The target is the AbiEi antitoxin C-terminal domain-containing protein from Actinomycetota.

Target sequence: MTGWVMLMSDTMGTLYMLAEAQAGYFTAAQAVAAGVSRRALSGRARAGDLDHVRYGLYRLRRFPSHPHEDVVAACLWVGPDCAASHETALVVHGVSDAMPAAIHVTVPRPFRGAQPGVIVHRAPLESADREVRDSVSVTTLARTLVDVATVSDPSLVRQAVAEAIRDGKLARRQVRKLARDEPNLAPILVDALAVEQ

Starting minibinder: MLSPAERKFFFAFARLLQNALPNGGRFDGDPEETDLEDVYGLPSFAAEFFRAVLRKAREEGISLVKAFLEYSRENLEELEEVLRRLEEER

Backbone model:
């Protein structure tokens, strides 16, 4: 029996393993589902092991910073059916140097919460529209381009397409197919293909 | 600290657990129709490990956490192979 299977025999150990997979964050609901009492969480926070970041959200106090930890925290707050989207997804995919003013997430259901610095979009999300990158649920690059082209600056779309092609994350024919499938966005997408970087 | 492969594996588990929260941490869906590959970001061999966990949770009427721990203990060689293969894909 490996040592880490033995670590998982403890409910707190299981929770810490989940937190490590979530950039050091976990929710109170995850803790309860793993069998960790609210009293145990309070005790660990008083002992300096946890930060109580906000209602229902905890962080391992000593966990190292990670590039997208704010995105992870936002997605945990919104729920497991969301995906990082729009400008945030461009950054997660590594096809934008932009620093968005807010974290964008999309969820396929009504959502009533509000949090400073988080913009929640309600829109359909099929399984084919999503993927996972570095512990972040994110819209696929194709869906991300559609989302950004619908609501944002054409120059951001041009930059993202150019970068994605340069890095081998998209083929030119995939962009052409997207332009055929999204006629309202075709001018932006065709223009992006014409630019050489 | 989790390795990149271990992090990917436990991220999928964390999301499965979070989806089970409205049902008290129990899985009541169809293991065979759960899209572990695209939605959870798992290659098929790792998805099949979690599918077995989901089957166990449903068939035995136990929490997802209990099913995960019991299946992992009973199938340690499978777990180790899944993690080894995940590391190789990175």
């Amino acid at each position: 029996m490996t040592g880490w299977v033995m670590l998982m025999s403890d409910t707190m150990g299981t929770l810490y393993m989940l937190a490590e997979a979530q950039a050091g964050y976990f929710t109170a609901a995850q803790a309860v589902a793993a069998g960790v009492s609210r009293r145990a969480l309070s005790g660990r926070a008083r002992a300096g092991d946890l930060d109580h970041v906000r209602y229902g959200l905890y962080r391992l106090r000593r966990f190292p910073s990670h590039p997208h930890e704010d995105v992870v925290a936002a997605c945990l707050w919104v729920g497991p059916d969301c995906a990082a989207s729009h400008e945030t997804a461009l950054v997660v995919h590594g096809v934008s140097d932009a620093m968005p003013a807010a974290i964008h997430v999309t969820v396929p259901r009504p959502f009533r919460g509000a949090q400073p610095g988080v913009i929640v979009h309600r829109a359909p999300l099929e399984s084919a529209d999503r993927e996972v990158r570095d512990s972040v649920s994110v819209t696929t690059l194709a869906r991300t381009l559609v989302d950004v082209a619908t609501v944002s600056d054409p120059s951001l779309v041009r930059q993202a397409v150019a970068e994605a092609i340069r890095d081998g994350k998209l083929a030119r024919r995939q962009v052409r197919k997207l332009a055929r499938d999204e006629p309202n966005l075709a001018p932006i997408l065709v223009d992006a293909l014409a630019v050489e970087q | 600290m989790l390795s990149p492969a271990e992090r990917k594996f436990f991220f999928a588990f964390a999301r499965l657990l979070q989806n089970a929260l409205p049902n008290g941490g129990r899985f009541d869906g169809d293991p065979e129709e759960t899209d572990l590959e695209d939605v959870y970001g798992l290659p098929s061999f790792a998805a099949e490990f979690f599918r077995a966990v989901l089957r166990k949770a449903r068939e035995e009427g136990i929490s997802l956490v209990k099913a995960f721990l019991e299946y992992s203990r009973e199938n340690l060689e499978e777990l180790e192979e899944v993690l080894r293969r995940l590391e190789e894909e990175r």

Every structure and binding outcome here comes from prediction, not from measurement.

Q: The binder's Y40, in helix 2, only grazes target V132. Can you tell whether Y40L damages the interface?

A: Yes, predicted binding suffers badly, and the starting design remains the current lead. The variant cannot be placed reliably on the target. So faint a contact hardly explains the loss, though the aromatic ring may support the binder's own fold in a way that leucine cannot.

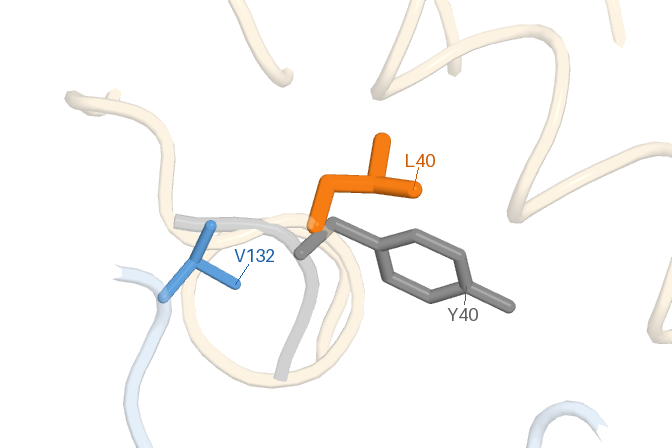
Y40L laid onto the earlier design's pose, with the old side chain gray, the new one orange and target V132 blue. Here and below, any dashes link polar atoms that lie close in one sampled model; the text follows the consensus of the predictions, so the two can differ.

Q: In helix 4, the binder's F68 rests against target M8. What does F68N do to binding?

A: It greatly weakens predicted binding, so F68 stays. No convincing bound arrangement emerges. A phenyl ring is a good partner for methionine's flexible, nonpolar side chain, and a small polar amide probably cannot fill the same space.

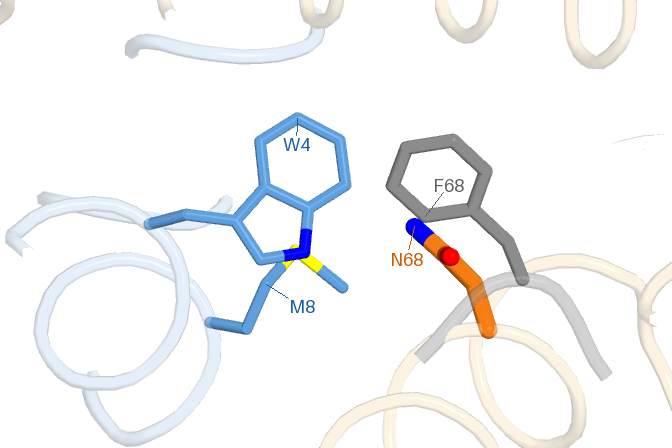
F68N, shown with target W4 and M8.

Q: The binder's L76, in helix 5, makes only slight contact with target V5. Would L76Y be a step backward?

A: Yes, modelled binding worsens, and the leucine is kept. The variant's position on the target is uncertain, leaving no new contacts to interpret. Tyrosine's larger, rigid ring and its hydroxyl may fit poorly where leucine sits.

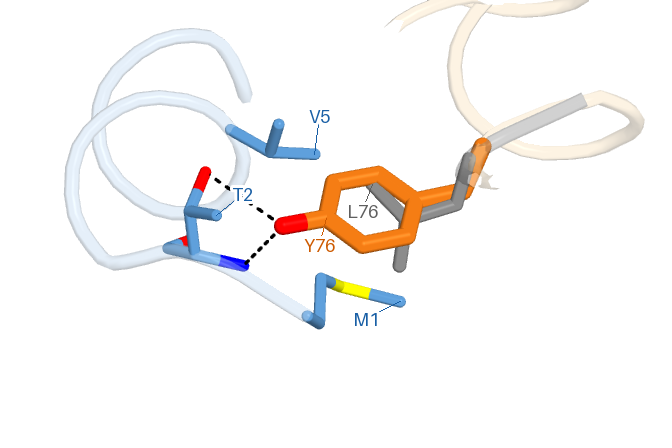
L76Y, shown with target M1, T2 and V5.

Q: In helix 1, the binder's R7 lies against target A21. What consequence does R7T have for binding?

A: Binding is predicted to become much weaker, and the current lead stands. The variant has no dependable docked position. Arginine offers a long hydrocarbon stem as well as a charge, and threonine may lack the reach to replace it. Threonine also branches close to the backbone, which tends to make it less comfortable in a helix.

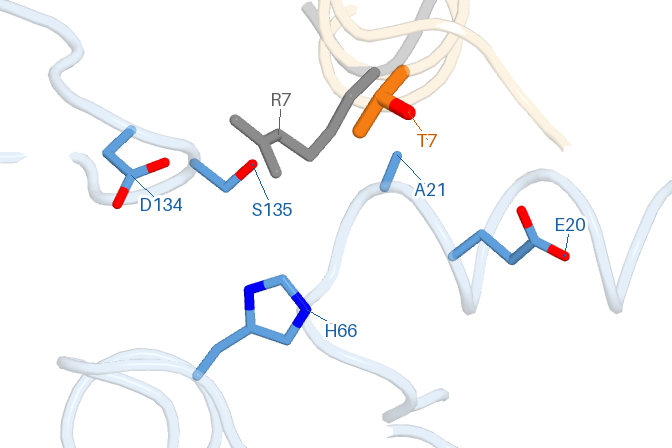
R7T laid onto the earlier design's pose, with target E20, A21, H66, D134 and S135.

Q: Farther along helix 1, the binder's L21 contacts target A29 and Q30. Relative to the current lead, is the L21A variant a tighter or a looser binder?

A: Tighter, by prediction, and it becomes the current lead. The new alanine still meets target A29, and backbone hydrogen bonds appear between binder A14 and target Q30 and between binder M1 and target E20. Trimming the side chain plausibly lets helix 1 settle more closely against the target helix. A larger hydrophobic residue helps only where there is room for it.

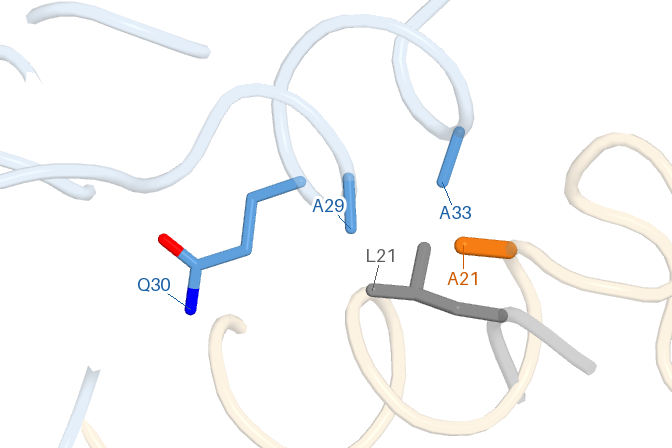
L21A, shown with target A29, Q30 and A33.

Q: One helical turn back, the binder's L17 sits against target A33. Does L17Y harm the interface?

A: Yes, binding is expected to suffer severely, so the current lead keeps L17. The prediction offers no trustworthy arrangement of the complex. Leucine seems well matched to the small nonpolar surface of an alanine, whereas a bulky phenol ring may hold the helices apart.

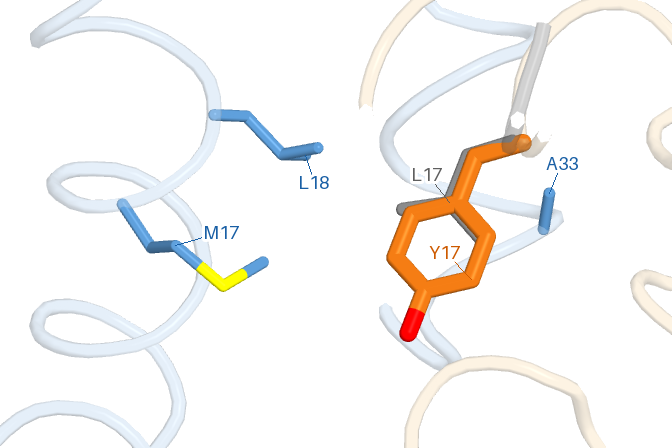
L17Y, shown with target M17, L18 and A33.

Q: Return to the binder's F68 and its contact with target M8. What does F68W do to binding?

A: It weakens computed binding, and phenylalanine is retained. The binder takes up a different pose, in which W68 has no consistent contact with the target. Since both asparagine and tryptophan fall short, this position probably needs a nonpolar group of about phenylalanine's size and shape. Being aromatic is apparently not enough.

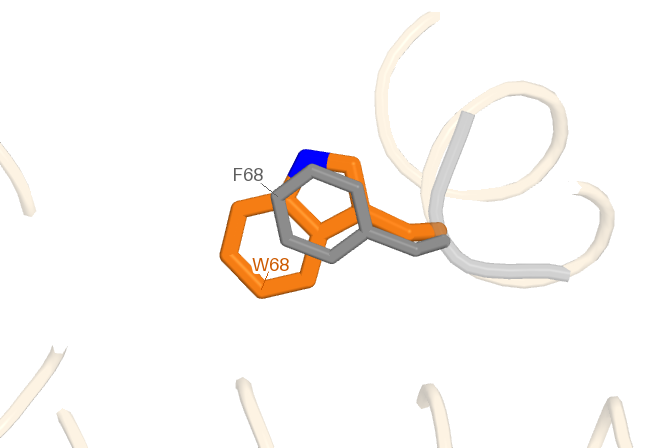
F68W, with the old binder laid onto the new pose and no target residue near enough to be drawn.

Q: The binder's E6, early in helix 1, leans on target W4 and forms a hydrogen bond with it. Would E6R set this binder back?

A: No, in the prediction it is more like standing still, and the mutation is not carried forward. R6 still lies against target W4, but without the hydrogen bond. The hydrogen bonds from binder M1 to target E20 and from binder Q18 to target Q30 also disappear. Because either charge is tolerated, contact with the tryptophan may matter more here than the polar tip of the side chain.

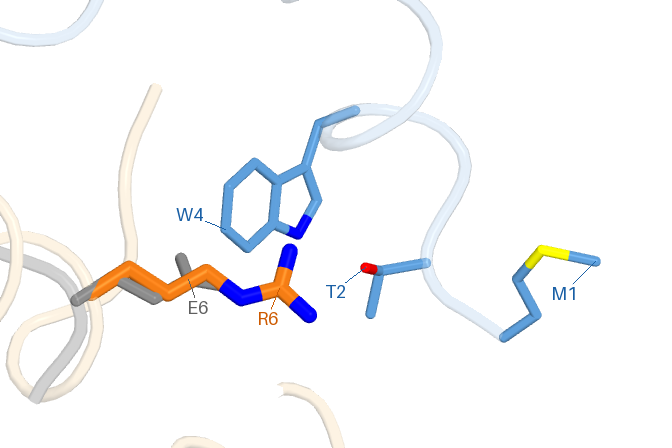
E6R, shown with target M1, T2 and W4.

Q: The binder's N19, in helix 1, just brushes P80 in a target loop. What follows for binding from N19A?

A: Predicted binding becomes stronger, and N19A joins L21A in the current lead. A19 is likewise only in light contact with target P80. Binder Q18 gains a contact with target G79 but loses its hydrogen bond to target Q30, and binder M1 loses its bond to target E20. These mixed changes do not clearly explain the gain. Alanine favors a helix far more than asparagine does, so it may steady this stretch of the binder.

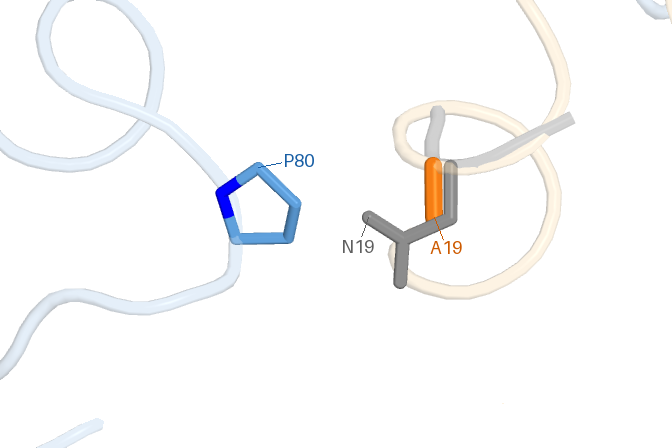
N19A, shown with target P80.

Q: In helix 2, the binder's D38 rests on target S127. Does the D38N variant bind more tightly or more loosely than the current lead?

A: More tightly, as modelled, so D38N is carried forward with L21A and N19A. N38 skims target S127, A128, R130, E131 and V132. Binder D35 and V39 now contact target S127, and binder A19 settles onto target P80. Asparagine keeps roughly the shape of aspartate without its charge, which may ease repulsion from target E131. The positive target R130 is also nearby, however, so that explanation is tentative.

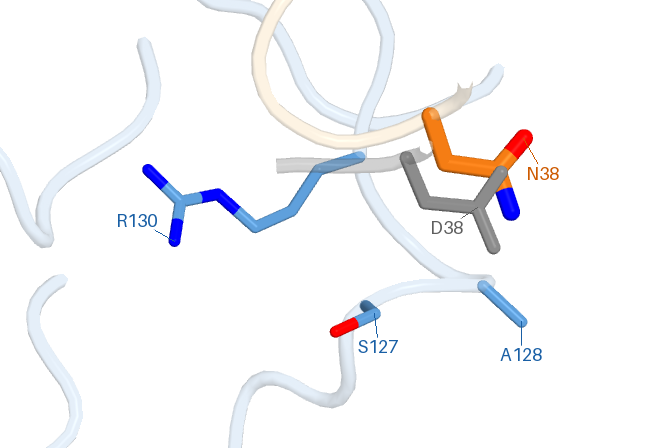
D38N, shown with target S127, A128 and R130.

Q: The binder's F10, in helix 1, touches target W4, M8 and M17. Would you say that F10V damages the interface?

A: No, binding is predicted to hold, though with no clear gain the current lead keeps F10. V10 contacts target M17, L18 and A21, while binder L2 and E6 pick up packing against target W4. Binder M1 trades target F63 for E20, and binder V65 loses target A34. This broad hydrophobic patch seems able to accommodate a smaller nonpolar residue by redistributing its contacts.

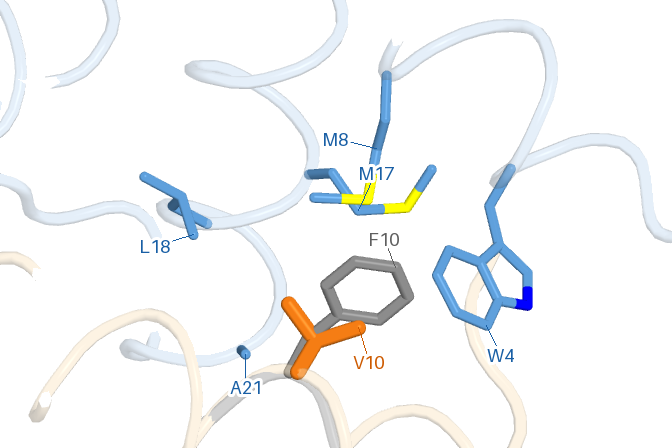
F10V, shown with target W4, M8, M17, L18 and A21.

Q: The binder's A19 now sits against target P80. What does A19E do to binding?

A: It weakens predicted binding, and alanine stays. E19 still meets target P80, but binder L2 loses its contact with target A21. Alanine fares better than both asparagine and glutamate here, suggesting that a small nonpolar group suits the proline ring, which offers a polar side chain no hydrogen-bonding partner.

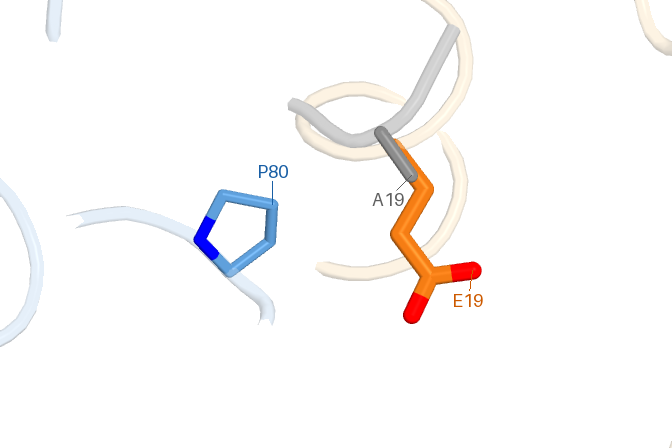
A19E, shown with target P80.

Q: Next door, the binder's Q18 contacts target Q30 and P80 and forms a hydrogen bond to the backbone of target L76. Would Q18A be a step backward?

A: No, computed binding stays about level, and the current lead is unchanged. A18 keeps both packing contacts without the hydrogen bond. Binder F11 gains contacts with target A21, Q22 and V136, while target P80 loses its backbone hydrogen bond with binder R15 and its packing with binder A19. The gains may offset the losses, or glutamine's hydrogen bond may be worth little more than the bonds to water it replaces.

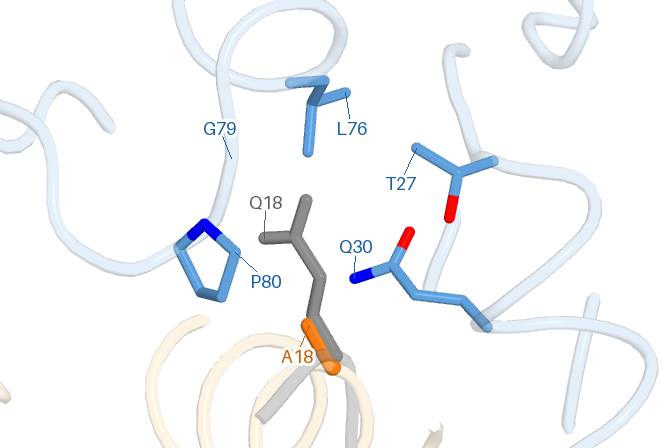
Q18A, shown with target T27, Q30, L76, G79 and P80.

Q: The binder's F11, in helix 1, lies against V132 in a target strand and S135 in the adjoining loop. What consequence does F11R have?

A: Modelled binding becomes far weaker, so F11 remains. R11 touches target S135 and forms a hydrogen bond to its backbone, but no longer meets target V132. Binder M1, A19 and D35 also lose their respective contacts with target F63, P80 and S127. A new hydrogen bond apparently cannot repay the cost of putting a charge where a nonpolar ring sits.

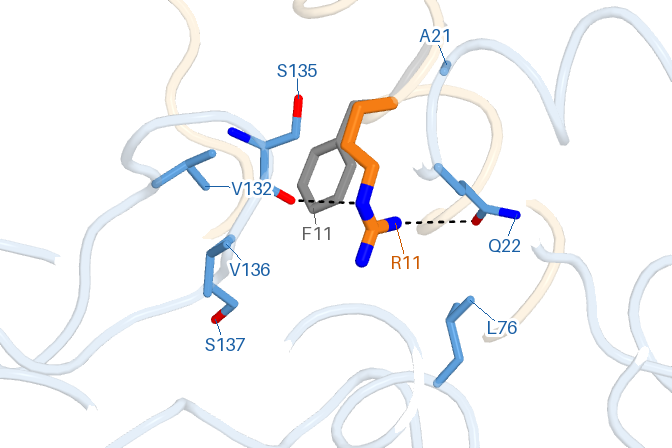
F11R, shown with target residues including A21, Q22, V132, S135 and V136.

Q: Start again from the binder's F11 against target V132 and S135. Relative to the current lead, is the F11M variant a tighter or a looser binder?

A: Much looser, by prediction, and the mutation is dropped. M11 reaches target A21, V132 and S135, and binder R7 gains contacts with target A21 and S135, including a hydrogen bond to the serine. Yet binder M1, F13 and A14 lose target F63, M8 and Q22, respectively. Arginine and methionine are both flexible, so their shared result suggests that this site depends on a flat, rigid ring, and that hydrophobicity alone is insufficient.

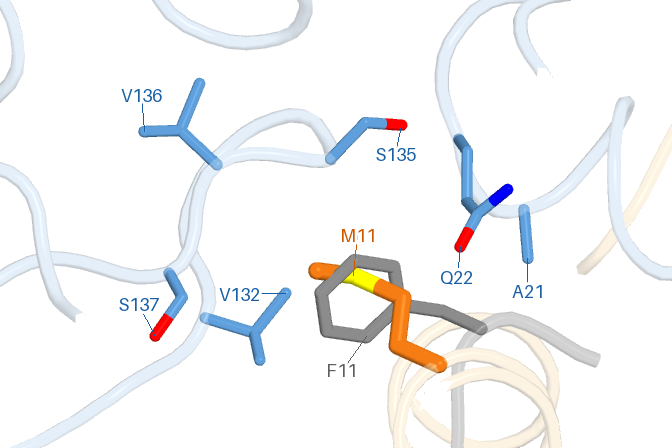
F11M, shown with target A21, Q22, V132, S135, V136 and S137.

The best design overall carries N19A, L21A and D38N. It is predicted to bind far better than the starting design, and its interface is modelled with confidence.

Final sequence: MLSPAERKFFFAFARLLQAAAPNGGRFDGDPEETDLENVYGLPSFAAEFFRAVLRKAREEGISLVKAFLEYSRENLEELEEVLRRLEEER

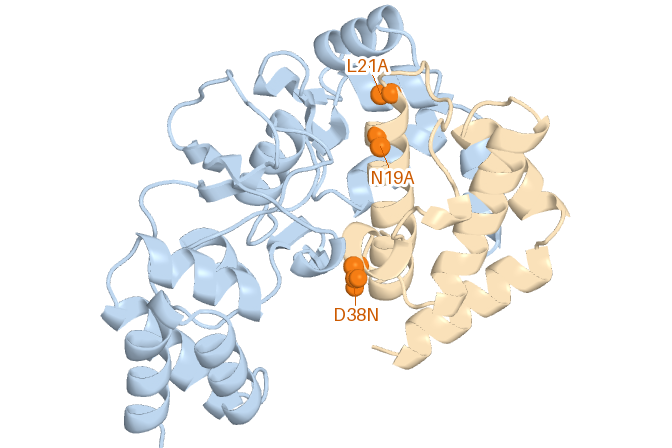
The whole final complex, with the target pale blue, the binder pale orange and the side chains changed by N19A, L21A and D38N as orange spheres.

What, then, does this target want? The predictions favor a largely nonpolar interface carried by binder helix 1, with phenylalanine at position 11 against target V132 and S135, leucine at 17 against target A33 and A34, and arginine rather than threonine at 7. Phenylalanine at binder position 68 adds support against target M8. Binder Y40 and L76 are also worth keeping, despite how little of the target they touch.

The predictions further favor small alanines at binder positions 19 and 21, facing target P80 and A29, and neutral asparagine over aspartate at 38. Binder positions 6, 10 and 18 are more forgiving, individually accepting arginine, valine and alanine, respectively. The changes to avoid in the binder are flexible replacements for the ring at 11, extra bulk at 17, 21 or 76, polar side chains at 19, and either a small polar residue or a larger ring at 68.